Substitutions in a minibinder against a Chitinivorax anti-anti-sigma factor

The binder covers a mostly helical surface on an anti-anti-sigma factor from Chitinivorax, where aromatic and aliphatic side chains lie among serines and charged residues. It has 94 residues and meets this surface mainly through its third and fourth helices. All structures and binding outcomes here are computed, and none has been checked by experiment.

Target sequence: MQIRTERSDRKMKLILAGYFTFDAYREFKNQYTPLLESGDFSELEIDLGQVEYLDSSALGMLLLLRERMDNKPVVLSNAQGTVKQVLEVANFHHLFTMR

Starting binder sequence: DEEEEEERRELIREILDNLKKIFKKVGEESKRARALIEAAEKSENEDDVIRIAFYLIGYLAFAFRDDDDDLEEDRKLVAKIADQLIEEIVKERQ

The predicted pose of the binder on its target:
Amino acid sequence: MQIRTERSDRKMKLILAGYFTFDAYREFKNQYTPLLESGDFSELEIDLGQVEYLDSSALGMLLLLRERMDNKPVVLSNAQGTVKQVLEVANFHHLFTMR
Amino acid sequence: DEEEEEERRELIREILDNLKKIFKKVGEESKRARALIEAAEKSENEDDVIRIAFYLIGYLAFAFRDDDDDLEEDRKLVAKIADQLIEEIVKERQ
């Protein structure tokens, strides 16, 4: 999995591409950990538009990220096809802003 | 079908039990993870148990260390469980 980071003012965006599965944990954690340590942002967006597949480890990683964000919003954006269906079945719209 | 639902409940509980065993082996001492395990053991709501399993899988994904060869089989089992759990969620679809 590949991750690209974009920043606009106090909003951070991680653009994920490929397979968001168990083996992606290192890359995902490495990308968001410096953001949490800096603390100078108000929102984090995870762009899923180029994610082809995710499994329940990806769901778990997103839940842990949400917990680590404390009360800062986490947005899940652009989910497509099966990825969107899995997020909806897991009721992530109760936990994340989905657009 | 009642037989299919019973098999699903048994699979989910087996998944939870396996995750708990691996969690103990990894040595992760998160108060939240322990509280989630306790909640899953008490819950009769299958959707809650599934969500807790997601959390535990996420904890384990971050807890495994690359240099711990003793946990390689456990890491593979968690990856397999992650796929199984998604498959079960998809099967519930209309």

Each candidate is made from the parent, the best design up to that point, and compared with it. Substitutions always refer to the binder.

The binder bearing I86E is predicted to underperform the parent. I86, in the fourth helix, rests against target D55, S56 and V86. The variant cannot be placed reliably on the target, so its contacts are unknown, but a carboxylate beside target D55 would plausibly be repelled.

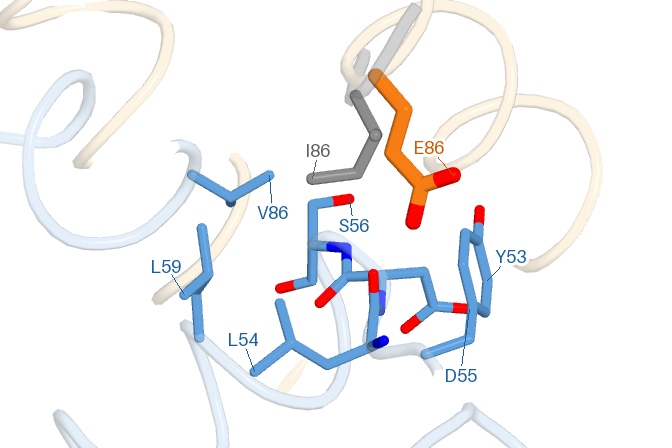
I86E, overlaid on the parent's pose near target D55, S56 and V86, with the old side chain gray, the new one orange and target residues blue. Dashes in these pictures mark polar contacts in a single prediction; the description keeps to bonds found in a majority of the models.

For the Y55I variant, predicted affinity falls. Y55 extends from the third helix across target L63, L64 and E67. No dependable binding mode emerges with isoleucine, which may be too short to span this patch.

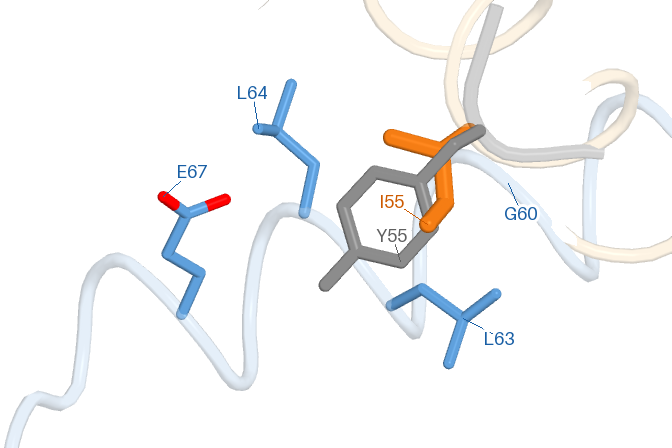
Y55I with target G60, L63, L64 and E67.

Calculations indicate that I57K disfavors complex formation. I57, also in the third helix, lies against target S56 and S57, and the lysine variant's placement is again uncertain. Although serines are polar, a long, charged side chain may fit poorly against them.

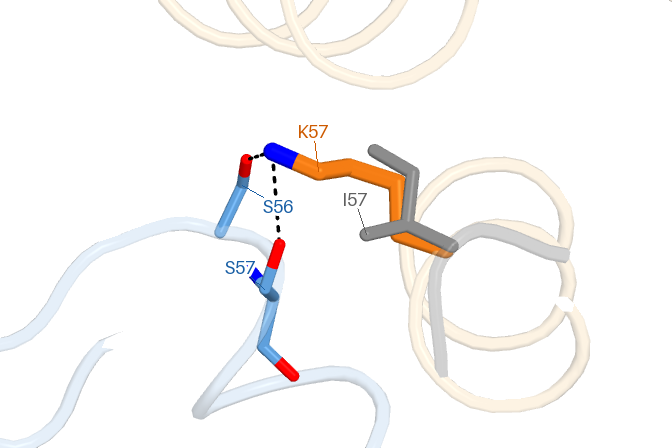
I57K with target S56 and S57.

The binder bearing I86R is predicted to outperform the parent. Arginine keeps the contacts with target D55 and V86, reaches Y53, and hydrogen-bonds to the L54 backbone, while the binder's main chain bonds to target S56. A hydrogen-bond donor appears to suit this acidic loop. I86R is carried forward.

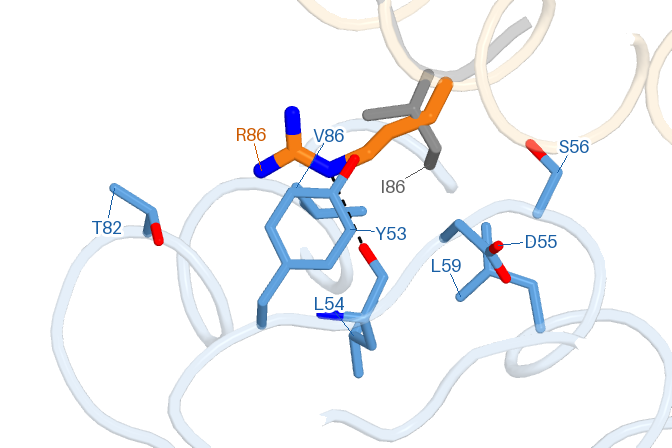
I86R with target Y53, L54, D55, S56 and V86.

For the A79K/R86T variant, predicted affinity rises sharply. In the fourth helix, K79 retains alanine's contact with target F22 and adds a salt bridge to target D23. T86 gives up target Y53 and L54 but stays against D55 and V86, and its short, hydroxyl-bearing side chain allows hydrogen bonds to both the side chain and backbone of S56. Binder A82 loses its hold on that serine, and binder D83 comes near the like-charged target D55. Either substitution could drive the gain, and both enter the parent.

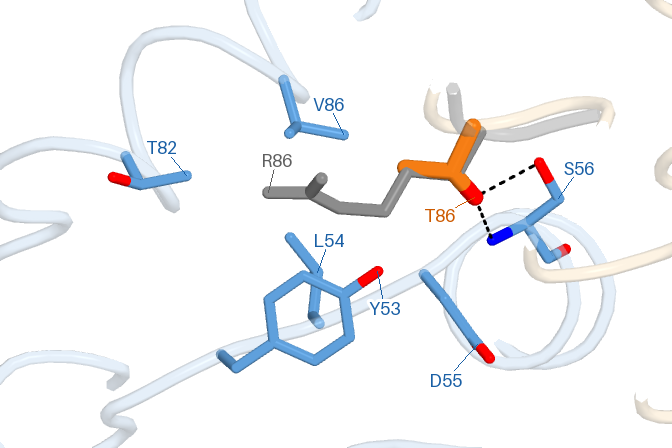
R86T with target Y53, L54, D55, S56 and V86.

Calculations indicate that R51M favors complex formation. In the third helix, R51 contacts only target L95, whereas methionine also reaches L63 and F92. An uncharged, flexible side chain probably suits this hydrophobic cluster better, enough to offset a lost hydrogen bond between binder Y55 and target E67. M51 is kept.

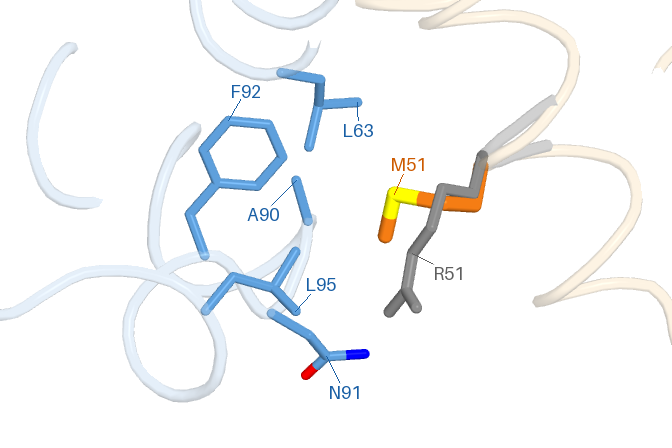
R51M with target L63, F92 and L95.

The binder bearing R32K/A61V/F62D/R65D is predicted to outperform the parent. K32, in the second helix, preserves the salt bridge to target E67 and also lies against that residue. In the third helix, V61 extends alanine's contact with target F22 to Y25 and M61. F62 sits among target Y25, K29, Y32, M61 and L64; its replacement keeps Y25 and L64, hydrogen-bonds to Y25, and pairs with K29 and R68. D65 forms salt bridges with target R26 and K29, where arginine has no lasting contact.

Elsewhere, binder Y59 gains a hydrogen bond to target E67, while binder Y55 loses target L64 and E67. Matching acids to the target's basic patch is a likely benefit, though no single substitution can be credited. The whole set is carried forward.

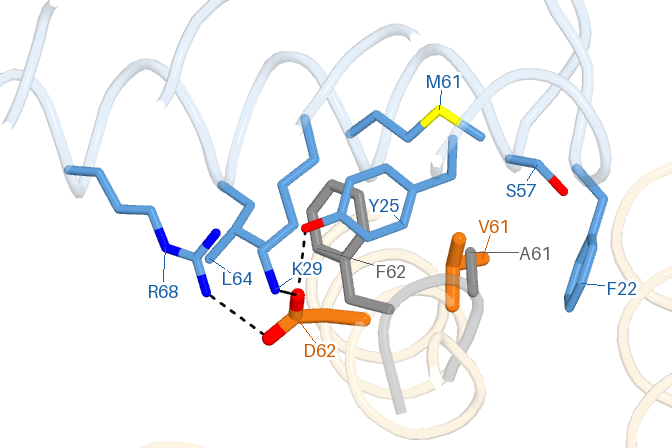
F62D and A61V with target F22, Y25, K29, M61, L64 and R68.

For the M51F/I57F variant, predicted affinity falls. F51 still meets target L63, F92 and L95, and F57 still meets target S56 and S57. However, binder K32, F54 and D65 lose packing against target E67, F92 and Y25, respectively. One or both rigid rings may crowd the interface, and the parent stands.

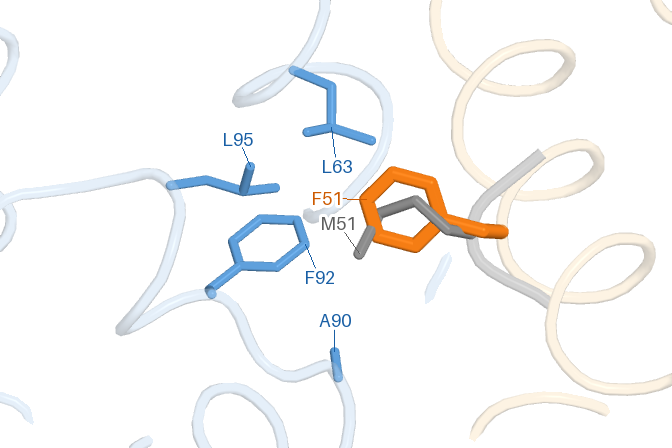
M51F with target L63, A90, F92 and L95.

Calculations indicate that D47Q is about neutral toward complex formation. Both side chains only graze target N91 from the third helix, which probably explains why removing the charge matters little. D47 remains.

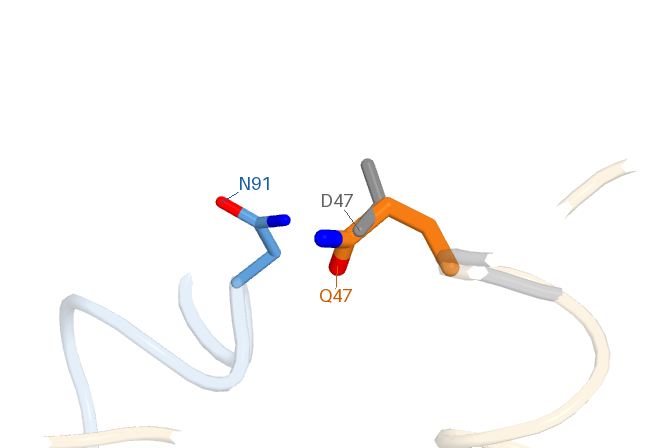
D47Q with target N91.

The binder bearing I50V/R93A is predicted to outperform the parent. Position 50, in the third helix, has no persistent target contact with either residue. At the end of the fourth helix, R93 rests on target V89, whereas A93 meets Q85. Binder M51, I89 and E92 gain contacts with target N91, V86 and V89, respectively, while binder F64 and A82 lose contacts. Smaller side chains may let the binder settle differently, but the contacts give no clear cause. Both substitutions are kept.

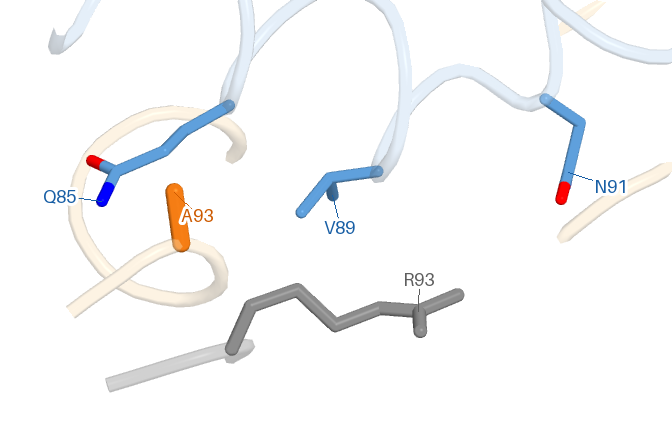
R93A with target Q85, V89 and N91.

For the E92M variant, predicted affinity stays level. Glutamate and methionine both lie against target V89, suggesting that this contact near the binder's C terminus needs only the aliphatic part of a side chain. The parent is unchanged.

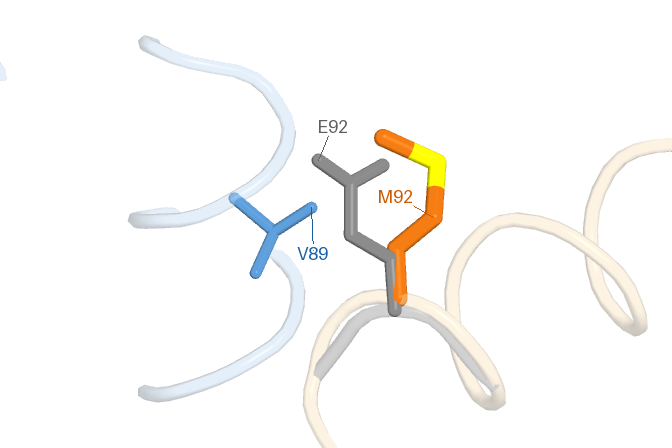
E92M with target V89.

Calculations indicate that F54L has little effect on complex formation. F54, in the third helix, touches target S56, L59, A90 and F92, and leucine keeps only S56 and L59. The ring's extra reach appears dispensable, although F54 stays in the parent.

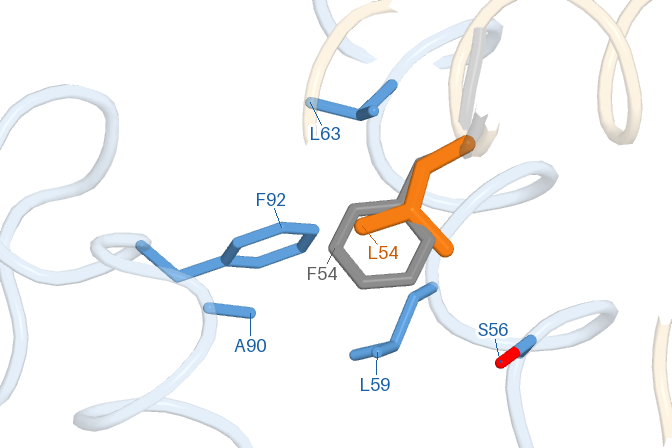
F54L with target S56, L59, A90 and F92.

The binder bearing F54L/I89L is predicted to perform like the parent. L54 again gives up target A90 and F92. In the fourth helix, L89 keeps target V86 but loses V89, and binder M51 loses target N91. The remaining hydrophobic contacts seem sufficient, but the pair is not adopted.

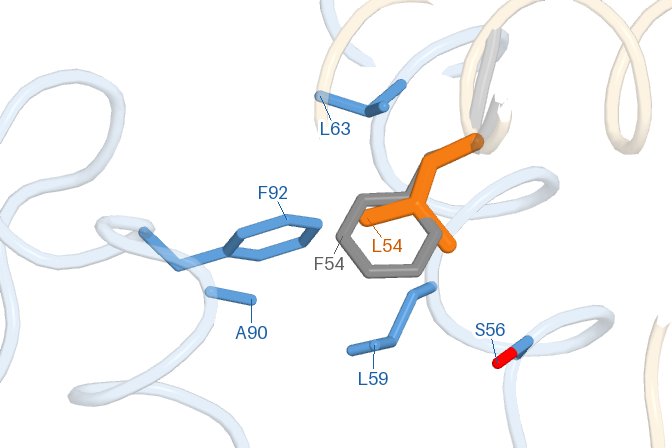
F54L, from the F54L/I89L candidate, with target S56, L59, A90 and F92.

For the D66E variant, predicted affinity is essentially unchanged. D66, in the third helix, only brushes target K29, and glutamate finds no stable partner. With the charge conserved and little contact to lose, the extra length seems immaterial. D66 remains.

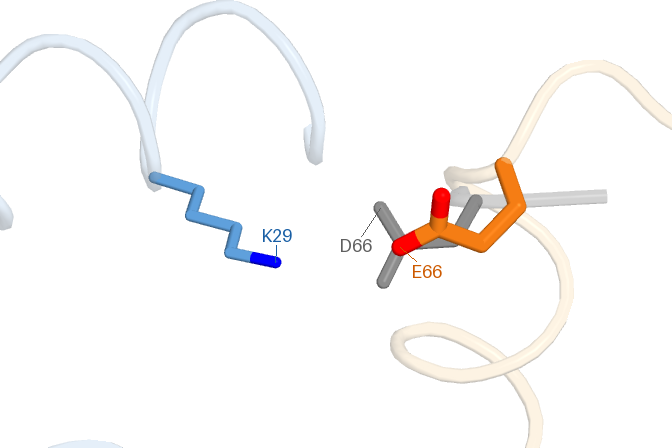
D66E with target K29.

Calculations indicate that D66E/I89L is roughly neutral toward complex formation. E66 makes a marginal contact with target R26 in place of K29, and L89 again holds target V86 without V89. Both positions appear to tolerate conservative changes, and the parent stands.

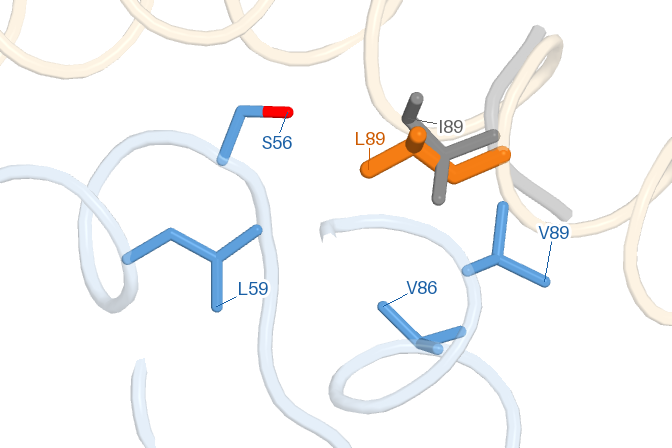
I89L with target S56, L59, V86 and V89.

The binder bearing E41K/I57L is predicted to underperform the parent. Position 41, in the second helix, has no sustained target contact before or after. L57 keeps target S56 but loses S57, while binder K32 and M51 lose packing against target E67 and N91. Leucine's different branching may be responsible, although an indirect effect of the charge reversal cannot be excluded.

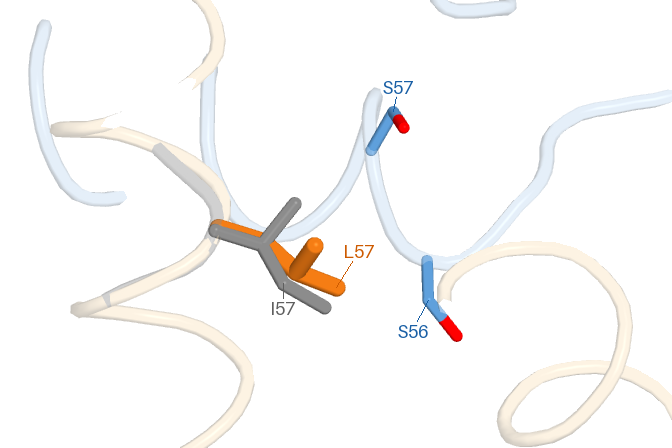
I57L with target S56 and S57.

The best design overall is the I50V/R93A candidate, which carries R32K/I50V/R51M/A61V/F62D/R65D/A79K/I86T/R93A relative to the start. Its interface is modelled with confidence, and it is predicted to bind far better than the starting binder.

Final binder sequence: DEEEEEERRELIREILDNLKKIFKKVGEESKKARALIEAAEKSENEDDVVMIAFYLIGYLVDAFDDDDDDLEEDRKLVKKIADQLTEEIVKEAQ

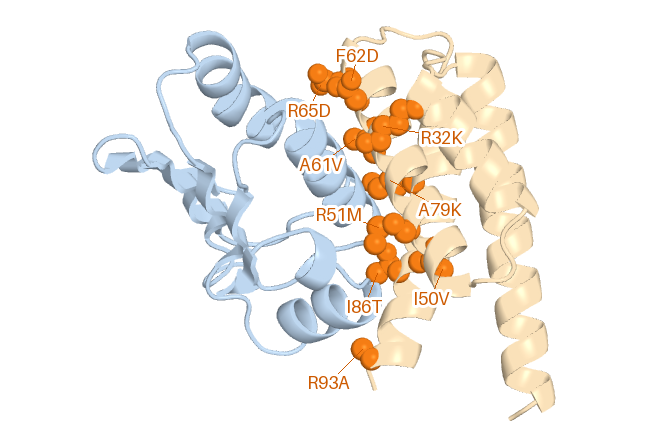
The final complex, with the target pale blue, the binder pale orange and side chains that differ from the start as orange spheres.

The predictions favor a hydrophobic center on the binder's third helix: methionine at 51 against target L63, F92 and L95, phenylalanine or leucine at 54 against L59, tyrosine at 55 against L63, and isoleucine at 57 against S56 and S57. Target F22 is covered by binder V61, R75, V78 and K79. Position 86 favors a hydrogen-bond donor near target D55 and S56, with threonine in the best design.

Around this center, the favored designs match the target's charges, although these residues were only tested in combination. Acids at binder positions 62 and 65 face target R26, K29 and R68, and lysines at 32 and 79 face target E67 and D23. Binder positions 47, 66, 89 and 92 accept the replacements tried with little predicted change.

The predictions argue against glutamate at binder position 86, isoleucine at 55 and lysine at 57. Phenylalanine at 51 or 57 and leucine at 57 also warrant caution, though each appears only alongside another substitution.